The starting design was a 94-residue helical minibinder aimed at a bacterial RNA polymerase sigma-70 region 2 domain-containing protein. Nothing was measured in a laboratory: every structure and outcome was computed.

Target sequence: MSNSRVDYSELVYALQQDREGEANELLEEVMHRLKDYLQVVLNADEKDAEECTQQAFLNVYEQIKKDNIREEKYIFSYMIRACRHEYFRLSKEQHRFNNPVEDHQDHLVDPAEQFQNLMDKDRQAILEACLNELREKSRTFIEYFIDKPDATTKEASAHFDISGANVRTKKSRILSRLHHCFKRKWRQ

Starting binder sequence: SSKAENIKDEIEELIDDLGEQIKEGGDLTGTKAKIREKLKEALKLVEKKDYEGAKEIAEFLEKYAKKNGVDKELYNSLKLLFENFVELIAEERR

Predicted starting complex, target first:
Amino acid sequence: MSNSRVDYSELVYALQQDREGEANELLEEVMHRLKDYLQVVLNADEKDAEECTQQAFLNVYEQIKKDNIREEKYIFSYMIRACRHEYFRLSKEQHRFNNPVEDHQDHLVDPAEQFQNLMDKDRQAILEACLNELREKSRTFIEYFIDKPDATTKEASAHFDISGANVRTKKSRILSRLHHCFKRKWRQ
Amino acid sequence: SSKAENIKDEIEELIDDLGEQIKEGGDLTGTKAKIREKLKEALKLVEKKDYEGAKEIAEFLEKYAKKNGVDKELYNSLKLLFENFVELIAEERR
Repeated sequence: MSNSRVDYSELVYALQQDREGEANELLEEVMHRLKDYLQVVLNADEKDAEECTQQAFLNVYEQIKKDNIREEKYIFSYMIRACRHEYFRLSKEQHRFNNPVEDHQDHLVDPAEQFQNLMDKDRQAILEACLNELREKSRTFIEYFIDKPDATTKEASAHFDISGANVRTKKSRILSRLHHCFKRKWRQ
Repeated sequence: SSKAENIKDEIEELIDDLGEQIKEGGDLTGTKAKIREKLKEALKLVEKKDYEGAKEIAEFLEKYAKKNGVDKELYNSLKLLFENFVELIAEERR
């Protein structure tokens, strides 16, 4: 209550009511967090992360305008799933140009579910190894954001008892370290 | 205090980050190695509760990093470290 937390449900309401100007700060924060997720968790480069984030937002925006969002408080998690789907769709198209025969078999099952079972195991193992290289307090800090994708800077500031500036700086540094670790281990 | 422990943790993390950066990318001018050495000195002062001495090191490091053109992320971290010491000392004087 007292932390002045901004709820992402307000982004949904503002967009439903054609008040996008009032949602600009929330939208900028959400898009930044989505791009960070793609780069850290899925090892997307900046260009792909930005493209996928934008496309995912447009798709979710259409659902918002159609009044198809059941629980607005989970909008960020819904956008994360949309981003993941867009990124894997892009990667699958690239593989199809390079390995066209393999793409045909992937279309017989829900691609998101099948891809999650195959690719997430490898990426999960690498992420866990990289998290284990961090100091315990750094790991706990970044795991807070991994476990709570809807958390705001103000929520994290209150949770860790540090200023918002300290939250942003520490998060950026740890994400950069995880990104470099992930790239190194992925090539092996 | 809670703030002092948070500052100590930040210094330890910066020391580790710089160590990894030096190993991976080198440190052609020795700038990162000097920053890392001074951060270790600041850490010892924090452990002794000599926050004024540690603040003086953080102030030097902010200026040193700016003068030597370190990356924005490292500069911002050192600037914030100095500001955190200023706030800690103000709290301790009350």

Binder helix 1 laid a row of acidic side chains along a basic surface formed by target R135, K137, K170, R173, R177 and R184. Helix 4 rested against the target helix running through A165, N166, T169 and S172. All mutations were made in the binder.

## Mutant 1: E10Y and L80Q

E10, on helix 1, formed a salt bridge with target R173, while L80, on helix 4, lay against target A165, N166 and T169. The mutant was classed as lowering predicted affinity. It had no reliable bound structure, so either the lost charge or the more polar side chain at 80 could have been responsible.

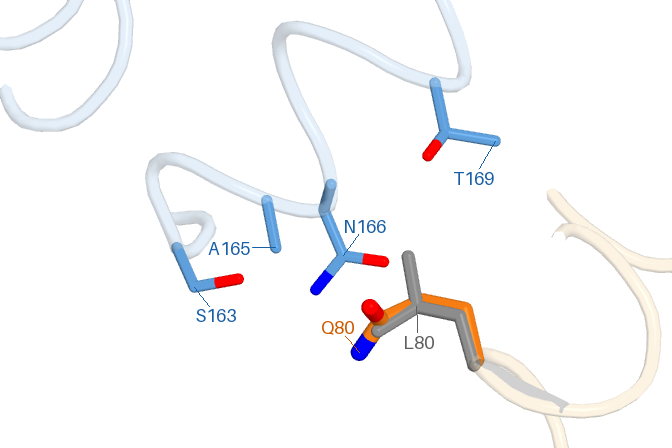
L80Q overlaid on the earlier design's pose near target A165, N166 and T169, with the old side chain gray, the new one orange and target residues blue. Here and below, any dashes link polar atoms that lie close in one sampled model; a bond that most other predictions lack is treated as absent in the text.

## Mutant 2: N6E

N6, early in helix 1, hydrogen-bonded to the backbone of target D161 and leaned on I162. The model suggested that N6E left affinity lower than before. Its placement was uncertain, but glutamate cannot donate a hydrogen bond as asparagine can, and might be repelled by target D161.

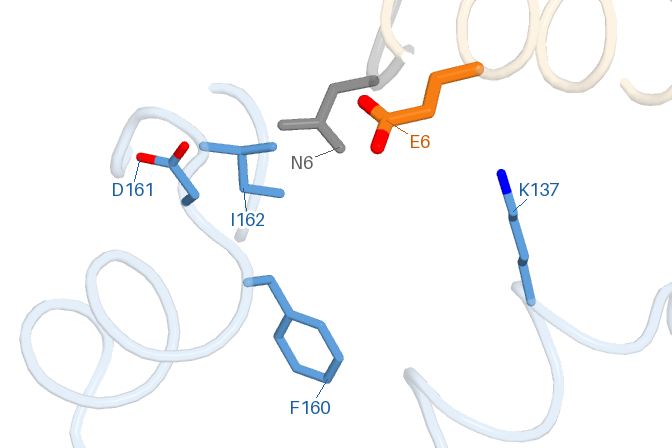
N6E beside target K137, F160, D161 and I162.

## Mutant 3: E10Y and E24I

These helix 1 glutamates paired with target R173 and R184, respectively. Predicted binding showed a loss relative to the starting design. No dependable pose emerged, although removing acids that faced a basic surface was a plausible cost.

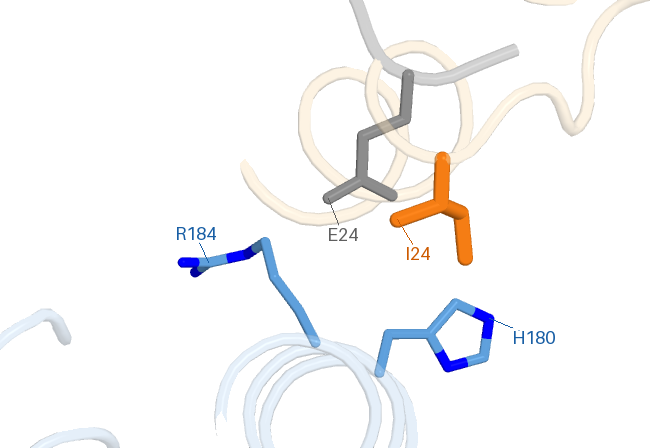
E24I beside target H180 and R184.

## Mutant 4: E10D and L80E

E10D shortened the acid that reached target R173, and L80E put a charge where leucine had covered target A165, N166 and T169. The pair was predicted to lower affinity. The new contacts could not be established, but burying a carboxylate on that uncharged patch would probably be costly.

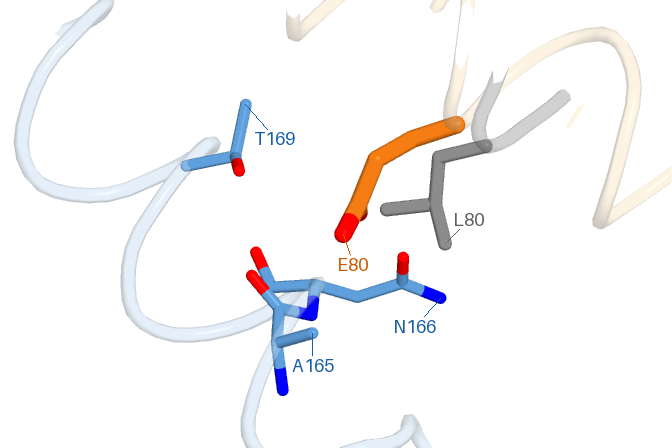
L80E beside target A165, N166 and T169.

## Mutant 5: L14N

L14, midway along helix 1, rested against target R173. Modelled affinity was lower with asparagine in its place. Although the complex was poorly defined, a reasonable inference was that the small amide could not replace leucine against the hydrocarbon portion of the arginine.

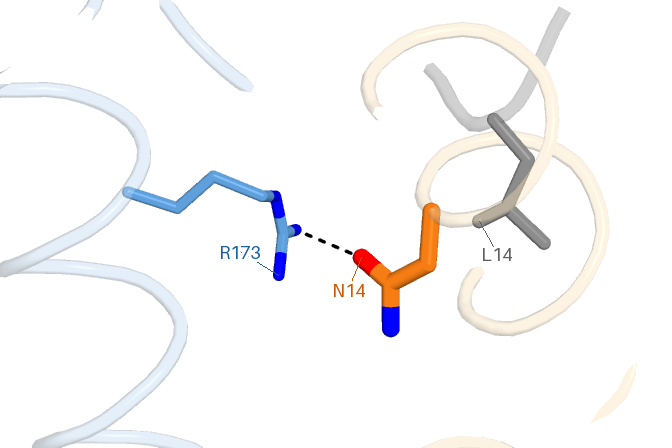
L14N beside target R173.

## Mutant 6: S2N and E13Y

S2 hydrogen-bonded to target D161. E13 formed salt bridges with target K170 and R173, hydrogen-bonded to S138 and touched R135. Computed binding fell short of the starting design, and no trustworthy pose was found. A bulky, neutral ring probably suited the charged site around E13 poorly, though S2N may have contributed.

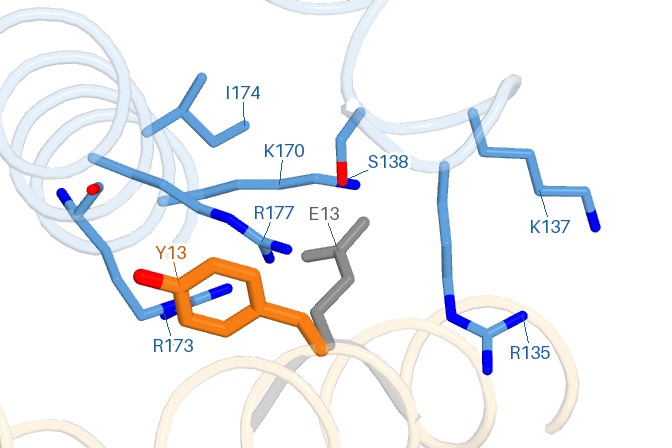
E13Y overlaid on the earlier design's pose among target R135, S138, K170 and R173.

## Mutant 7: L80F and N84T

L80 covered target A165, N166 and T169, and N84, a helical turn away, hydrogen-bonded to that same N166. The prediction marked this mutant as affinity-lowering, so the starting design remained the best design so far. The binding geometry was unresolved; phenylalanine might have crowded the patch, or threonine might have failed to reach its partner.

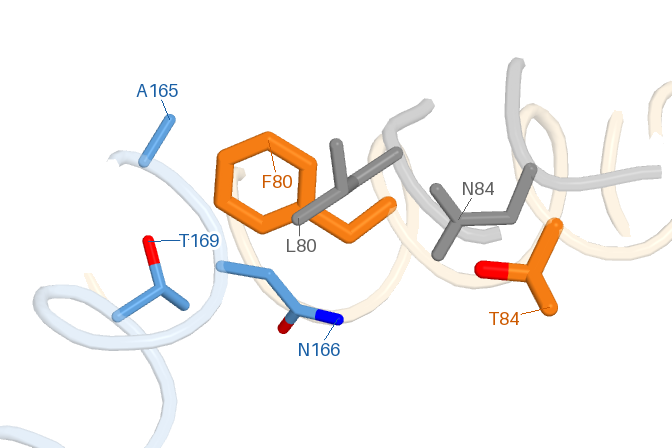
L80F and N84T beside target A165, N166 and T169.

## Mutant 8: E20I and E73R

E20, on helix 1, only grazed target R177 and R184, while E73, on helix 4, hydrogen-bonded to target S172. The model put affinity higher than before, and both mutations were carried forward.

R73 hydrogen-bonded to target S172 and S176 and lay against R173 and S176. I20 made only glancing contact with target R177, and binder E12 stopped packing against target R135. Arginine's reach may have helped despite the positive charge nearby, but neither mutation was tested alone.

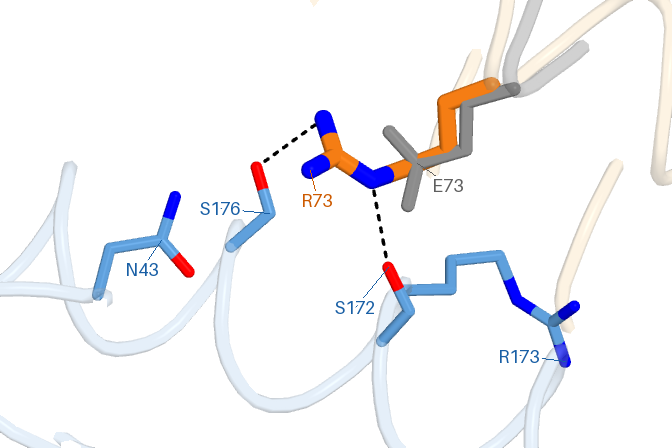
E73R beside target S172, R173 and S176.

## Mutant 9: D16W and E24Y

Aromatic rings replaced helix 1 acids that had formed salt bridges, D16 with target R135 and E24 with target R184. Predicted binding showed a gain over the best design so far, and both mutations were kept.

W16 spread across target E133, L134, R135 and R177, and Y24 settled against target R184. Binder D9 gained salt bridges to target R135 and K170, while binder D17 lost its bridge to target R173. Aromatic rings pack well against arginine, which could have helped at either position.

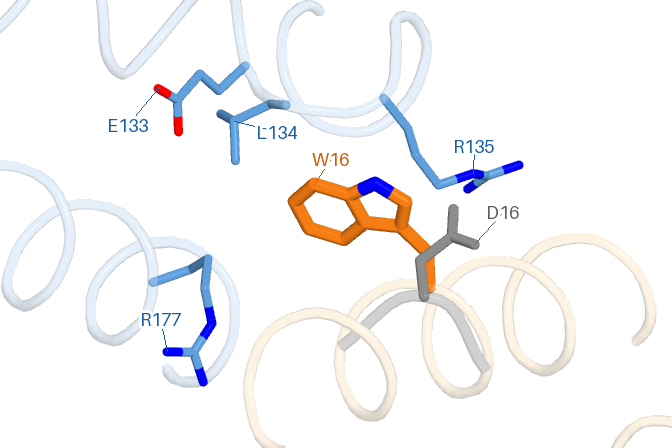
D16W beside target E133, L134, R135 and R177.

## Mutant 10: E10T

In the best design so far, E10 merely brushed target N166 and R173. E10T was predicted to lower affinity sharply. The mutant could not be placed reliably, and such light contacts did not explain so large a loss.

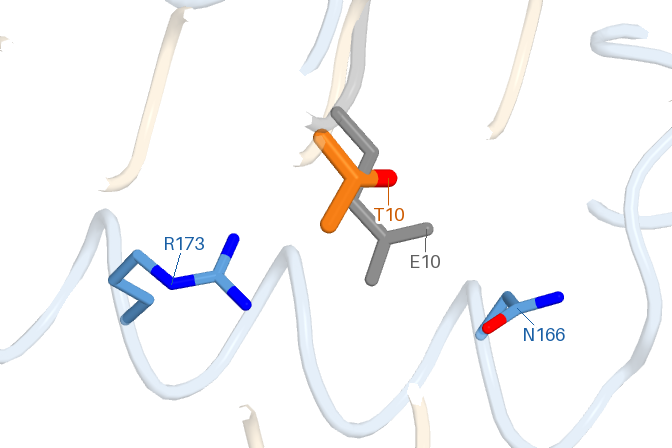
E10T beside target N166 and R173.

## Mutant 11: E12D and E13Y

E12 paired with target R135. E13 bridged target K170 and R173, hydrogen-bonded to S138 and pressed against K170 and I174. The model suggested far lower affinity than before and gave no credible pose. Losing the charge at 13 was again a likely cause, although the shorter acid at 12 could have added to it.

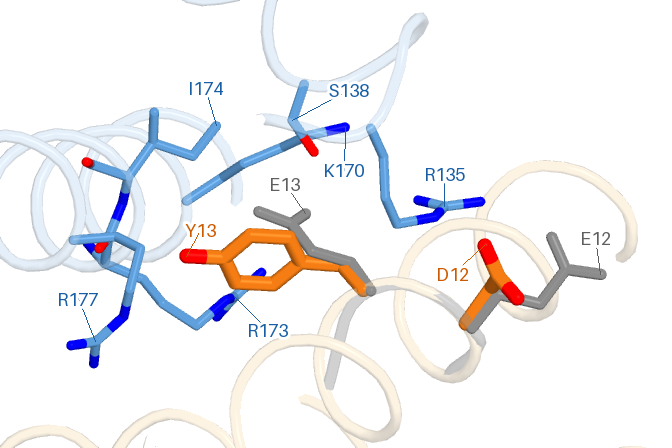
E13Y and E12D overlaid on the earlier design's pose near target R135, S138, K170 and R173.

## Mutant 12: E13Y and L14Y

Tyrosines replaced E13, the partner of target K170 and R173, and L14, which also touched that arginine. The computed result was a large loss of binding, with no well-defined complex. Every mutant containing E13Y had fared worse, which implicated that mutation without isolating it.

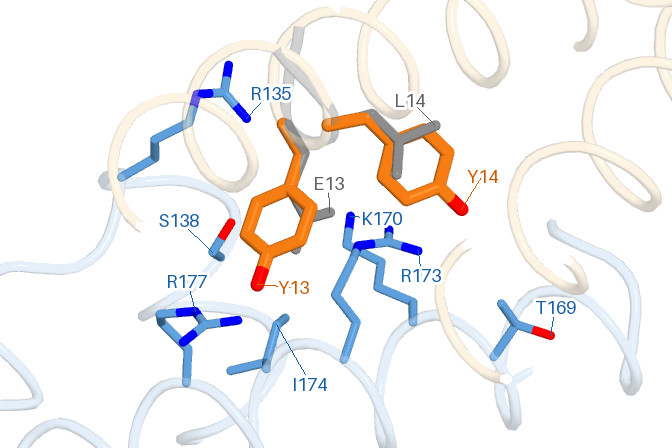
E13Y and L14Y overlaid on the earlier design's pose near target K170, R173, I174 and R177.

## Mutant 13: Y24D and R73N

Y24 lay against target R184, while R73 hydrogen-bonded to target S172 and S176 and contacted R173. This mutant was classed as reducing predicted affinity.

D24 made no lasting contact, and N73 kept only a hydrogen bond to target S172. Binder D9 also lost its bridges to target R135 and K170, and binder W16 left target E133. Both new side chains were probably too short and polar to preserve the packing.

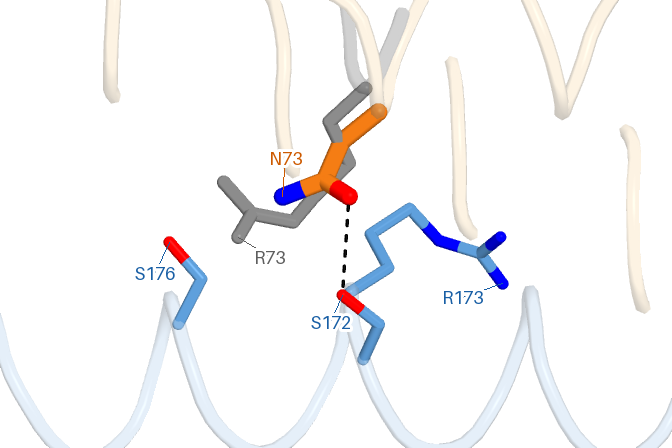
R73N beside target S172, R173 and S176.

## Mutant 14: R73L

R73 hydrogen-bonded to target S176 and to both the backbone and side chain of S172, besides lying against R173 and S176. Modelled affinity was far higher with leucine, and R73L was carried forward.

L73 nestled against target S172 and R173 without those hydrogen bonds, and binder W16 lost touch with target E133. The site apparently rewarded nonpolar packing more than hydrogen bonding, and removing a positive charge beside target R173 may have relieved repulsion.

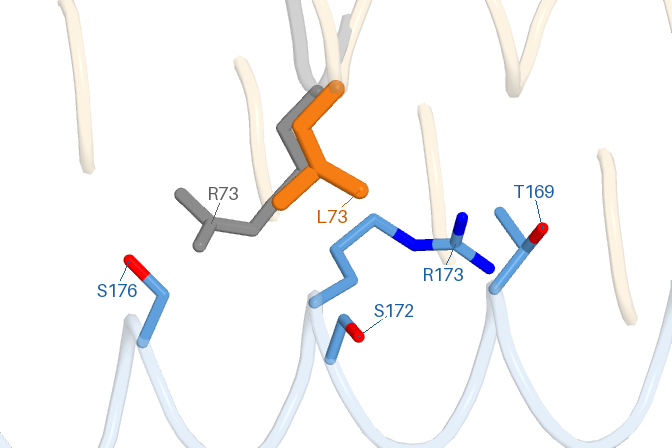
R73L beside target T169, S172, R173 and S176.

## Mutant 15: N6D and L73S

N6 engaged the backbone of target D161 and touched I162, while L73 covered target S172 and R173. Predicted binding fell far below that of the best design so far. No pose could be trusted, but aspartate lacks asparagine's hydrogen-bond donor and serine lacks leucine's nonpolar bulk, so either could have mattered.

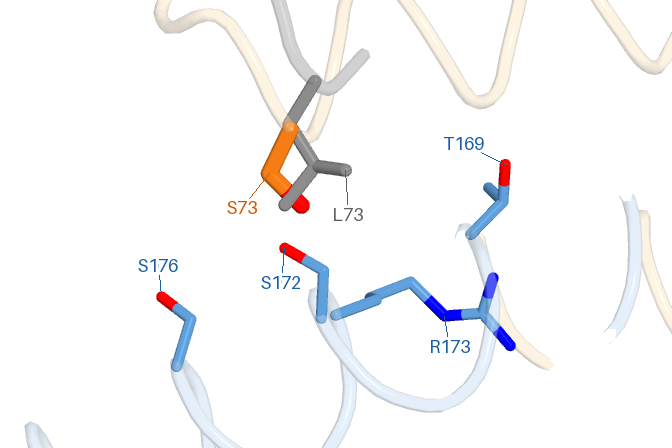
L73S beside target T169, S172, R173 and S176.

## Mutant 16: E10T and W16D

E10 now formed a salt bridge with target R173, and W16 lay across target L134, R135 and R177. The pair was predicted to enhance affinity, and both mutations were kept.

The binder shifted on the target. T10 only skimmed target R173, while the restored D16 touched target R135 and bridged to R177. Packing was lost between binder E13 and target K170, and between binder D17 and target R173 and R177. Since E10T alone had fared much worse earlier, its effect probably depended on context, perhaps on L73 or on D16 replacing the lost negative charge.

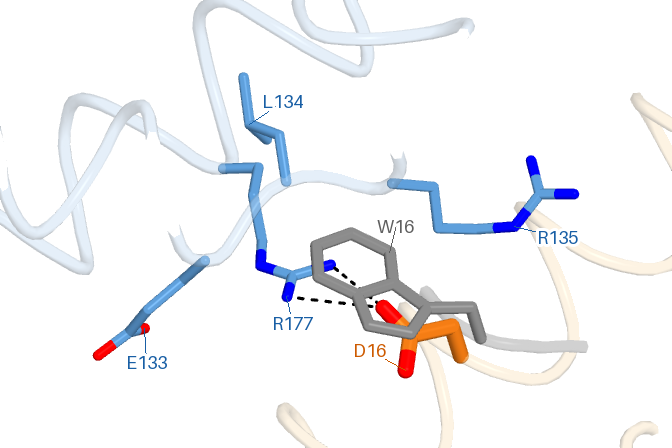
W16D beside target E133, L134, R135 and R177.

## Mutant 17: Y24E and L28N

Y24 rested on target R184, whereas L28, in a binder loop, had no persistent contact with the target. The model suggested lower affinity than before, and the mutant was set aside.

Neither new residue engaged the target steadily. Binder E13 gained a hydrogen bond to target S138, while binder N6 lost its bond to the backbone of target D161. Loss of the ring was a plausible cause, though L28N might have disturbed the binder itself.

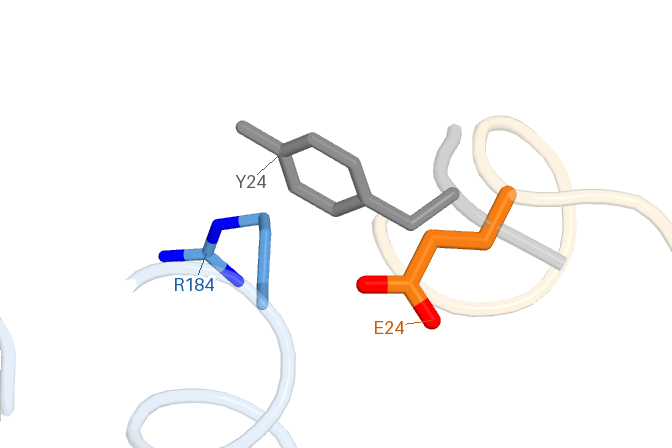
Y24E beside target R184.

## The overall best design

Mutant 16 was the best of the series, with far better predicted binding than the starting design. Its net mutations were E10T, E20I, E24Y and E73L.

Final binder sequence: SSKAENIKDTIEELIDDLGIQIKYGGDLTGTKAKIREKLKEALKLVEKKDYEGAKEIAEFLEKYAKKNGVDKLLYNSLKLLFENFVELIAEERR

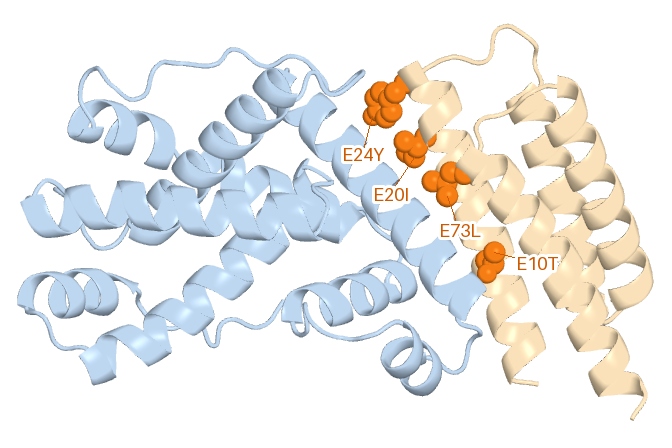
The final complex, with the target pale blue, the binder pale orange and side chains that differ from the start as orange spheres.

## What the target wanted

The predictions favored an acidic helix 1, with D9 facing target R135 and K170, E12 facing R135, E13 facing K170 and R173, and D16 and D17 facing R177. Neutral polar binder residues supplied hydrogen bonds: S2 and N6 to target D161, S77 to target R173 and N84 to target N166.

They also favored nonpolar packing, even against charged residues. The clearest case was binder L73 against target S172 and R173. Binder L14, I20 and Y24 lay on target R173, R177 and R184, respectively, and binder L80 covered the patch around target A165.

The predictions argued against an acid at binder position 6 and asparagine at 14. On the weaker evidence of paired mutations, they also disfavored tyrosine at 13, acids in place of Y24, small polar residues at 73, and glutamine, glutamate or phenylalanine at 80. Positions 10 and 16 showed no fixed preference and were best judged together with the rest of the interface.